# Antibody designs against a YlzJ-like protein

The target was a YlzJ-like protein from Lysinibacillus.

Target sequence: MGRNLEQININFCEQNGDVIITYDINDSLAALIPNVGDVVNIDGNYRAVSERAFTYSPRTITVTIYLEEL

Starting antibody Fv, numbered sequentially along each chain: VH: DVKLQESGGGSVKLGGSLKLSCVVSGFDVNENVMSWVRQTPEKRLELVAVIAPFSLTKYYPDNVKGRFTISRDNAENTLYLQMSSLKSEDTALYYCARLNYLDASFDYWGQGTSVTVSS VL: DIQLTQSPASLAVSLGQRATISCRASQSLSDDDYSLLHWYQHKPGQPPKLLIKYASELESGVPARFSGSGSGTDFTLNIHPVEEEDTATYYCQHILDLPLTFGGGTKLEIK

This is the structural model for those sequences.
């Protein structure tokens, strides 16, 4: 157990599950996690969020964000 | 070296519009949580806008929602605040600031740009 | 929204003495073993500067004469001994959820 319980792990993934970007965000900032239909910019490439999946464990929350082409 | 430099402040009449800019060097604005924080004449500090890393997801407190828009230009590494329908209570010194996404502290600030809203 | 009430609004402290600044939250800022509160120093003509994270963790480069304590709803920033350069306004900030809000500020003057 550590201070990481205050943080949410974010994964941006391709439709096949390949992780493009991963980072943690403080849970006070959870409202900043993209929703389905939001647009993200990864290295100048604009993508849309097609799905969000939440994985809960006693020590972590992971949000997996699946991206599709615009 | 990290540097945030605001510009675009000035005097504007009630109901007017103004666009603030913040040029950033030393880190990538697309990869960080960026914000605008203002200091009122009463010396209160107030968050007015936040933009998420890697996305167009934004947060606004109720008193500016619908009137202010935060945005960024990744090619110019620049943060913006578009203000419209300005009110007298919007008179303040406006700071560009980074929110550290791990602990939610405001760890880098610019020098501020002054906005005065007059009748 | 979470309200942070700072007291006093201003104080004058003799060089070398102790300054004590309080911050009270409208609800508990405790999350397990962590206090979700930060302290900032704001000198005129400069941007605010982070001093203390999580109520008591000194930021790198901050002199040891600054200290923080408290839990739940009641928090304290102490400066001892007070130096000339400590003339500033001090703000607390919570990190429970958005909107992140600040206390009203406490102005410290050296008399």
């Amino acid at each position: 157990m550590g201070r990481n319980l205050e943080q949410i792990n974010i994964n941006f993934c391709e439709q096949n599950g390949d992780v493009i970007i991963t980072y943690d965000i403080n849970d006070s900032l959870a409202a900043l996690i993209p929703n389905v239909g939001d647009v993200v910019n990864i290295d100048g490439n604009y993508r849309a969020v097609s799905e969000r999946a939440f994985t809960y464990s006693p020590r972590t929350i992971t949000v997996t964000i699946y991206l599709e082409e615009l | 070296d990290v540097k945030l430099q605001e510009s675009g402040g000035g005097s504007v009449k009630l109901g007017g519009s103004l666009k603030l800019s913040c040029v950033v060097s030393g880190f990538d604005v697309n990869e960080n949580v960026m914000s605008w924080v203002r200091q009122t004449p009463e010396k209160r500090l107030e968050l007015v806008a936040v933009i998420a890393p890697f996305s167009l997801t934004k947060y606004y407190p109720d008193n500016v929602k619908g009137r202010f828009t935060i945005s960024r230009d990744n090619a110019e590494n620049t943060l913006y605040l578009q203000m419209s329908s300005l009110k007298s209570e919007d008179t303040a010194l406006y700071y560009c600031a980074r929110l550290n996404y791990l602990d939610a502290s405001f760890d880098y600030w610019g020098q501020g740009t002054s906005v005065t809203v007059s009748s | 929204d979470i309200q942070l009430t700072q007291s006093p609004a201003s104080l004058a402290v003799s060089l070398g003495q102790r300054a004590t600044i309080s911050c009270r939250a409208s609800q508990s800022l405790s999350d397990d073993d962590y206090s979700l509160l930060h302290w900032y120093q704001h000198k005129p003509g400069q941007p605010p500067k982070l001093l203390i994270k999580y109520a008591s963790e000194l930021e790198s480069g901050v002199p040891a004469r600054f200290s923080g304590s408290g839990s739940g709803t009641d928090f304290t920033l102490n400066i001892h001994p007070v130096e000339e350069e400590d003339t500033a306004t001090y703000y607390c900030q919570h990190i429970l959820d958005l909107p992140l809000t600040f206390g009203g500020g406490t102005k410290l003057e050296i008399k």

All structures and binding outcomes here were computed, and none was measured.

## Design 1: heavy Ala52Gly + heavy Leu102Tyr

The modelled interaction got much stronger, and this became the working design. In CDR-H2, glycine gave up most of alanine's contact with target Leu32. In CDR-H3, tyrosine kept the backbone hydrogen bonds to target Gln7 and Asn26 but lost leucine's packing against Gln7 and Asp24. These contacts did not explain the gain.

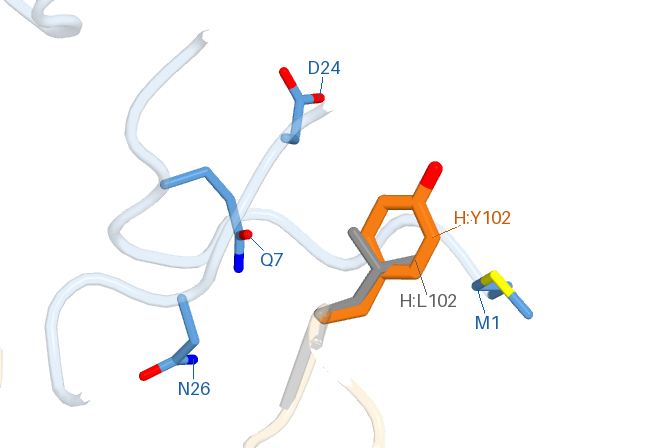
Heavy Leu102Tyr near target Gln7, Asp24 and Asn26, with the old side chain gray, the new one orange and target residues blue. Each close-up shows one of several predicted models, with close polar atoms joined by dashes; a bond that most other predictions lack is treated as absent in the text.

## Design 2: heavy Gly52Asp

This design was predicted to bind far worse and was dropped. Aspartate pressed against target Leu32, probably at the cost of burying a charge beside a nonpolar side chain. Nearby contacts also shifted: heavy Ser55 gained a hydrogen bond to the Leu32 backbone, while those to target Val39 and Asn41 were lost.

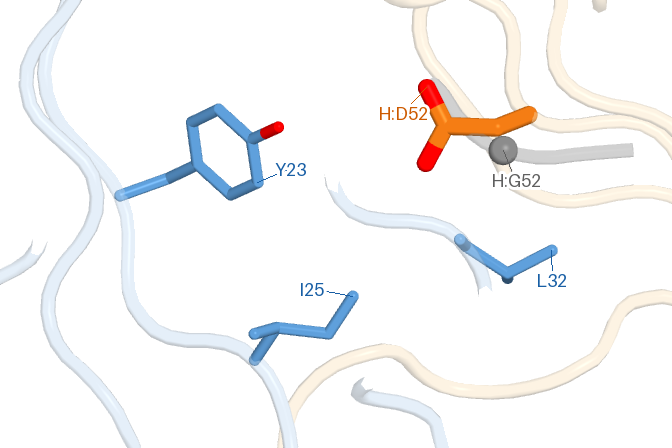
Heavy Gly52Asp with target Tyr23, Ile25 and Leu32.

## Design 3: light Leu98Trp

The swap was computed to be strongly unfavorable, so leucine stayed. In CDR-L3, it had rested against target Leu29 and made a backbone-to-backbone hydrogen bond with Ser28. Tryptophan reached Ala31 and Leu32 as well, but bonded to Ser28 through its side chain instead. Its bulk may have disturbed the loop's fit.

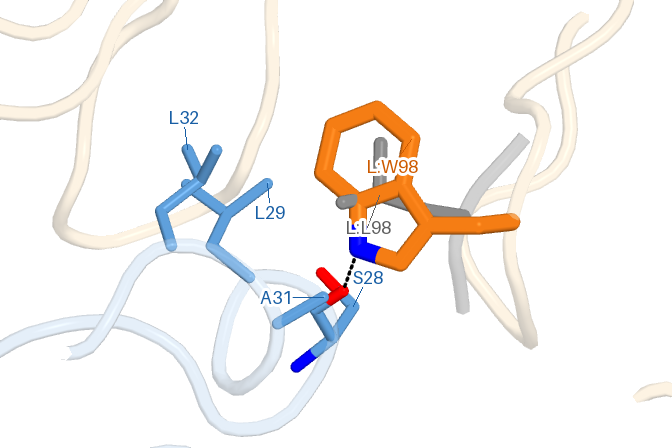
Light Leu98Trp with target Ser28, Leu29, Ala31 and Leu32.

## Design 4: heavy Pro53Ala + light Tyr54Phe

Predicted binding hardly changed, and neither swap was kept. Alanine in CDR-H2 only grazed target Tyr23, where proline had sat snugly. In CDR-L2, phenylalanine met target Leu5 just as tyrosine had, a contact that needed no hydroxyl.

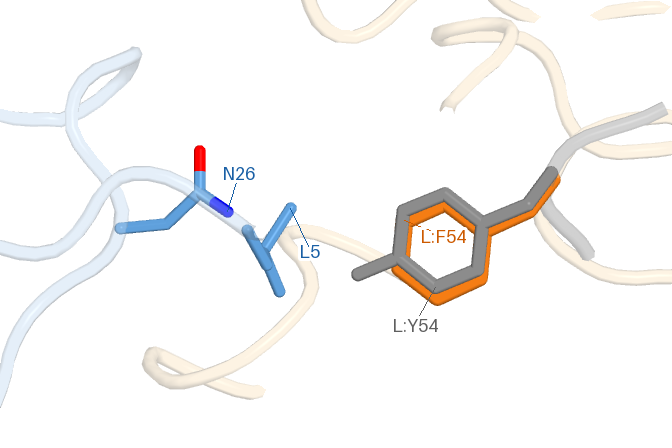
Light Tyr54Phe with target Leu5 and Asn26.

## Design 5: heavy Asn30Asp + light Asp32Leu

The pair was computed to be about neutral and was left behind. In CDR-H1, aspartate lost asparagine's hydrogen bond to the target Asn41 backbone, along with its packing there. In CDR-L1, leucine brushed target Asn4, where aspartate had made no lasting contact. Either both changes mattered little or they offset each other.

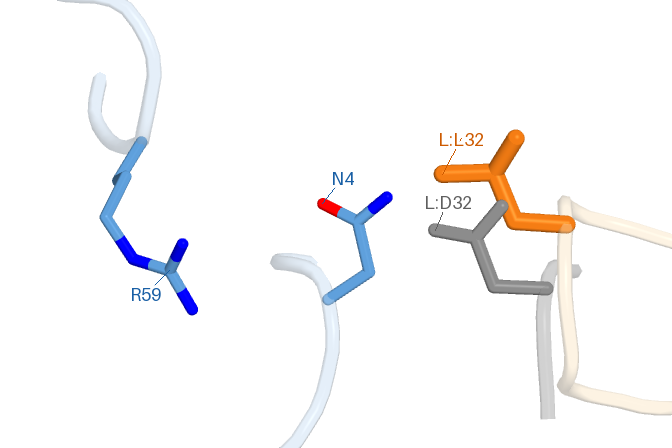
Light Asp32Leu with target Asn4 and Arg59.

## Design 6: heavy Leu56Phe

This design was predicted to bind better and became the working design. Leucine in CDR-H2 had lain against target Val39 and shared a backbone hydrogen bond with it. Phenylalanine lost that bond but spanned both Val39 and Tyr46. Covering these two strand residues with a broad aromatic ring probably outweighed the loss.

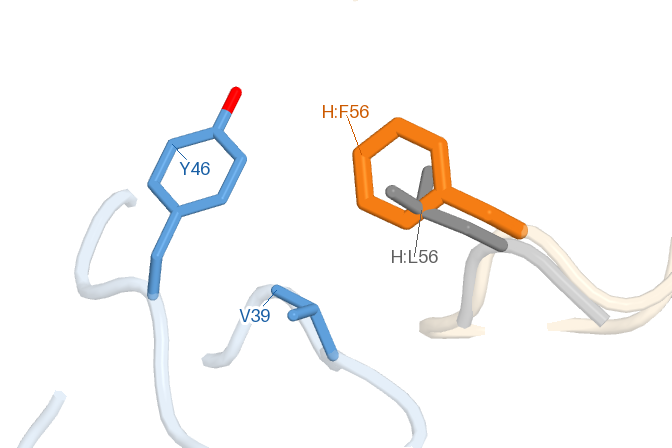
Heavy Leu56Phe with target Val39 and Tyr46.

## Design 7: heavy Gly52Ala

The modelled interaction stayed about level, so glycine remained. Restoring the methyl group restored contact with target Leu32, without a clear benefit. This suggested that heavy Tyr102 had supplied the gain in design 1, although the comparison now included heavy Phe56.

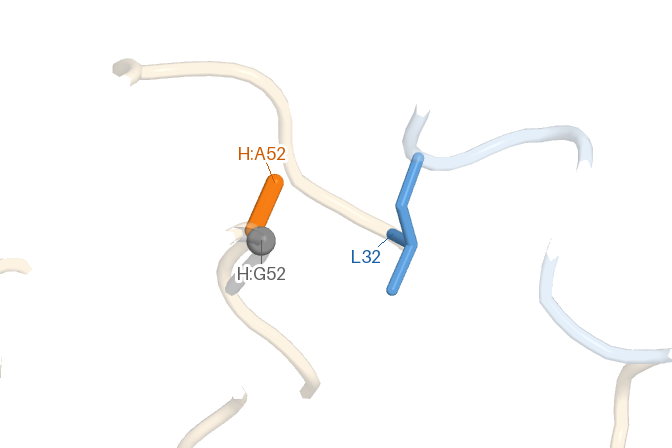
Heavy Gly52Ala with target Leu32.

## Design 8: heavy Asp103Glu + light Asp31Glu + light Tyr54Ala + light Leu98Lys

Together these scored far below the working design in the predictions, and all were discarded. Light Lys98 lost leucine's contact with target Leu29 and its backbone bond with Ser28. Light Glu31 brought a negative charge against target Glu6, and light Ala54 gave up faint contacts with target Gln7 and Asn26. Heavy Glu103, like aspartate, only skimmed Asn26. Lost packing and charge repulsion were both plausible causes, but neither was isolated.

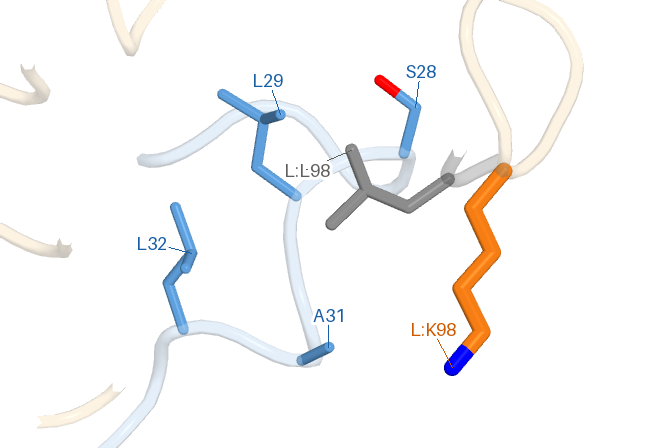
Light Leu98Lys with target Ser28, Leu29, Ala31 and Leu32.

## Design 9: heavy Ala104Leu

The modelled interaction got much weaker, and alanine was retained. Leucine in CDR-H3 touched the same target residues, Asn26 and Leu29. Around it, heavy Val33 lost target Leu32, heavy Tyr101 lost target Tyr23, and light Leu98 lost its bond with target Ser28. The larger side chain seemed to have wedged neighboring contacts apart.

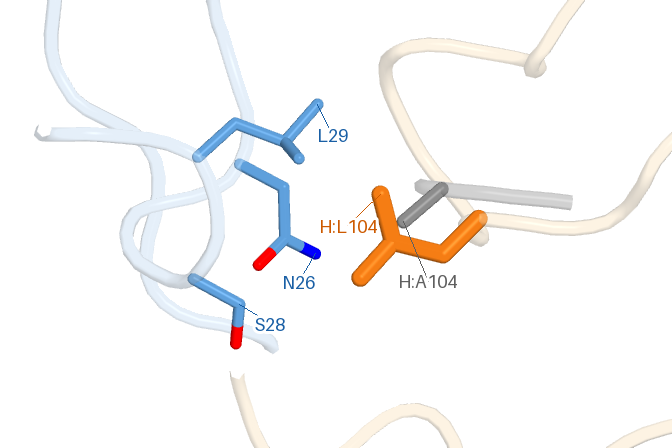
Heavy Ala104Leu with target Asn26, Ser28 and Leu29.

## Design 10: heavy Gly52Ala + heavy Pro53Ile + heavy Thr57Arg + light Leu96Glu

Predicted binding improved, and all four swaps entered the working design. In CDR-H2, Arg57 kept threonine's contact with target Leu32 while adding a salt bridge to Asp38 and a hydrogen bond to the Ile33 backbone. Heavy Ala52 met Leu32 again, heavy Ile53 took proline's place against target Tyr23, and light Glu96 remained marginal beside target Ser28. Arginine offered the clearest chemical explanation, though its contribution was not separated from the others.

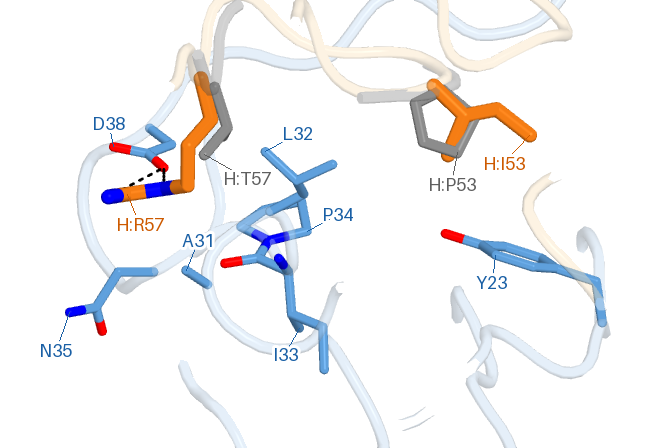
Heavy Thr57Arg + heavy Pro53Ile with target residues including Tyr23, Leu32, Ile33 and Asp38.

## Design 11: heavy Arg57Tyr

Tyrosine was computed to be highly unfavorable and was not adopted. It lay against target Ala31 and Leu32, but lost both the Asp38 salt bridge and the Ile33 hydrogen bond. An uncharged ring apparently could not replace arginine's combination of a flexible nonpolar stem and a positive tip.

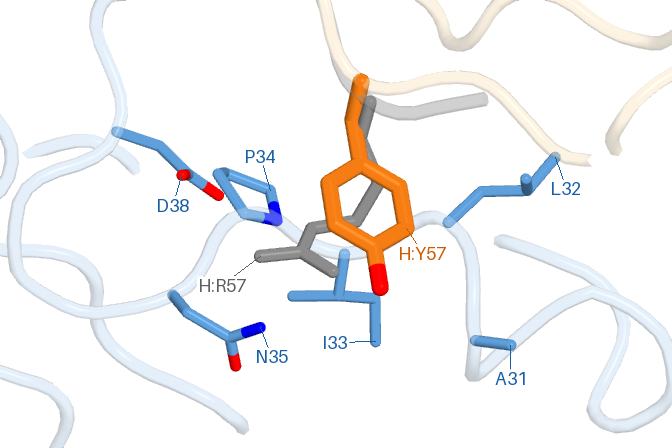
Heavy Arg57Tyr with target Ala31, Leu32, Ile33 and Asp38.

## Design 12: light Tyr34Arg

This design was predicted to bind about as well as the working design, which stayed in place. Tyrosine in CDR-L1 had no stable target contact, whereas arginine formed a salt bridge with target Glu6. Meanwhile, light Leu98 lost contact with target Leu32. That loss, or the cost of stripping water from the charges, may have cancelled any benefit.

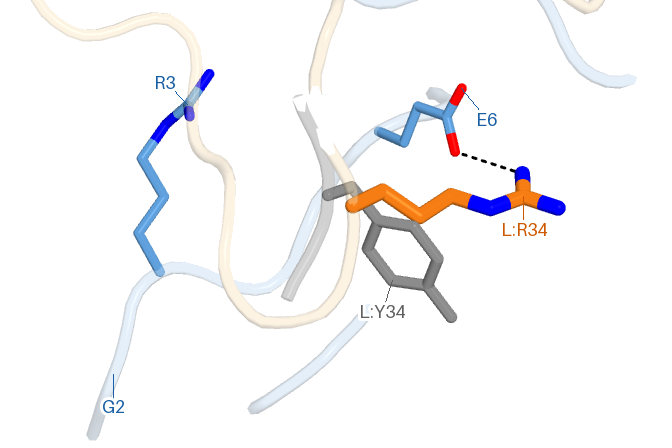
Light Tyr34Arg with target Gly2, Arg3 and Glu6.

## Design 13: light Tyr34His

The modelled interaction was essentially unchanged, and tyrosine was kept. Neither ring made a lasting contact with the target, consistent with a tolerant position at the edge of the interface.

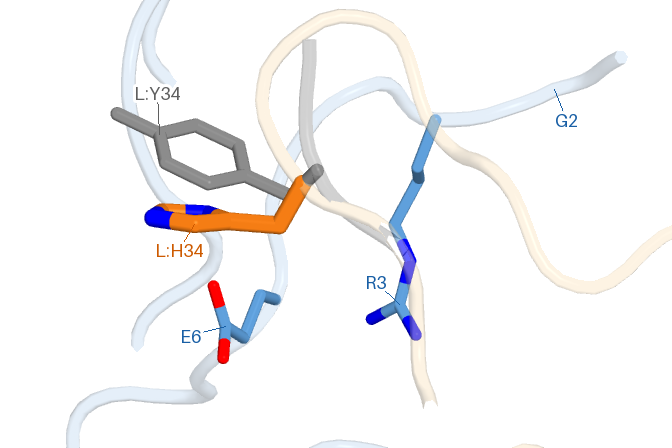
Light Tyr34His with target Gly2, Arg3 and Glu6.

## Design 14: heavy Val50Tyr

Predicted binding fell sharply, so valine stayed. It had nestled against target Leu32 from CDR-H2, yet the larger tyrosine made only a glancing contact. Light Leu98 also lost target Leu29. The ring was probably too large for the space around these leucines.

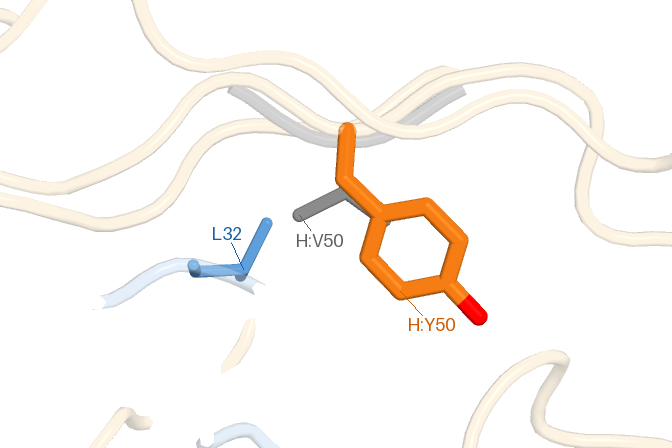
Heavy Val50Tyr with target Leu32.

## Design 15: heavy Ile53Thr + heavy Phe56Leu + light Tyr34Val + light Leu98Gly

This combination was predicted to bind much worse and was set aside. Heavy Thr53 lost target Tyr23, heavy Leu56 lost target Tyr46 and most contact with Val39, and light Gly98 lost target Leu29 and Leu32. Light Val34, like tyrosine, stayed clear of the target. Thinning several nonpolar contacts at once likely caused the drop, though no single swap could be blamed.

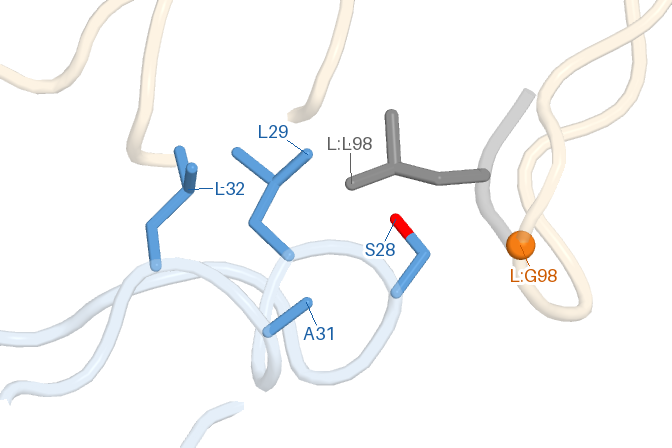
Light Leu98Gly with target Ser28, Leu29, Ala31 and Leu32.

## Design 16: heavy Tyr102Trp + light Leu98Gly

The modelled interaction got weaker, and the pair was not carried forward. Tryptophan preserved the backbone hydrogen bonds to target Gln7 and Asn26, plus the packing against Gln7 and Asp24 that tyrosine had by then acquired. Glycine again gave up target Leu29 and Leu32, making it the likelier cause, although neither swap was tried alone.

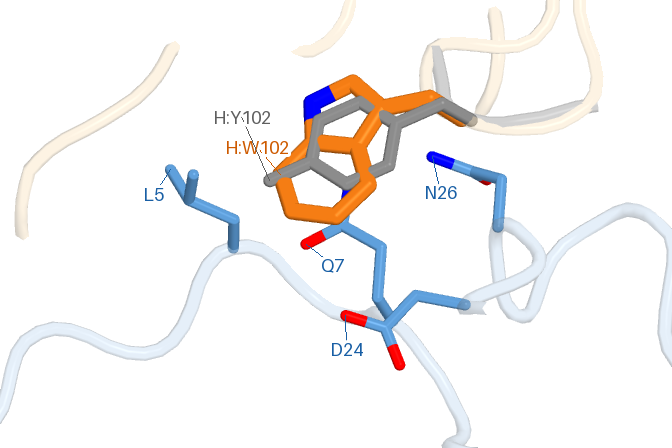
Heavy Tyr102Trp with target Leu5, Gln7, Asp24 and Asn26.

## Design 17: light Leu100Phe

The swap was computed to make little difference and was not kept. Phenylalanine in CDR-L3 settled against target Ser28 and Leu29, which leucine had only brushed. However, light Leu98 lost target Leu32, so one contact may simply have been traded for another.

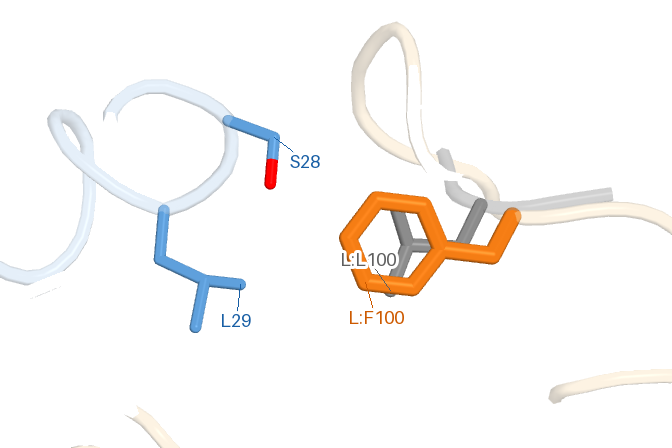
Light Leu100Phe with target Ser28 and Leu29.

## The resulting antibody

Design 10 was the best overall, with a confidently modelled interface and far better predicted binding than the start. Its net changes were heavy Pro53Ile + heavy Leu56Phe + heavy Thr57Arg + heavy Leu102Tyr + light Leu96Glu.

Final sequence: VH: DVKLQESGGGSVKLGGSLKLSCVVSGFDVNENVMSWVRQTPEKRLELVAVIAIFSFRKYYPDNVKGRFTISRDNAENTLYLQMSSLKSEDTALYYCARLNYYDASFDYWGQGTSVTVSS VL: DIQLTQSPASLAVSLGQRATISCRASQSLSDDDYSLLHWYQHKPGQPPKLLIKYASELESGVPARFSGSGSGTDFTLNIHPVEEEDTATYYCQHIEDLPLTFGGGTKLEIK

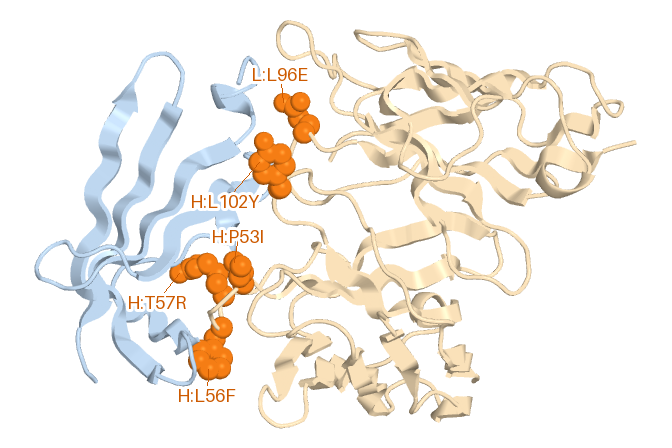
The whole final complex, with the target pale blue, the binder pale orange and side chains that differ from the start as orange spheres.

## What this target wants from a binder

The predictions favored close nonpolar packing around target Leu29 and Leu32: compact residues at heavy Val50 and Ala104, alanine or glycine at heavy 52, and leucine at light 98. Beside this patch, they favored heavy Arg57, which reached target Asp38 and the Ile33 backbone.

Along the target's strands, the favored design relied on aromatic residues. Heavy Phe56 covered Val39 and Tyr46, while heavy Tyr102 lay against Gln7 and Asp24. Two that were never varied also sat centrally: heavy Phe54 against target Phe12, Ile21, Tyr23 and Ile42, and heavy Tyr101 along target Tyr23 to Ile25. Their backbones bonded to target Asn41 and Asn26, respectively.

The predictions disfavored aspartate at heavy 52, tyrosine at heavy 57, and extra bulk at heavy 50, heavy 104 or light 98. Every design that replaced light Leu98 was predicted to bind worse, though only tryptophan was tried alone. Added contacts from light 34 or light 100 brought no clear computed gain.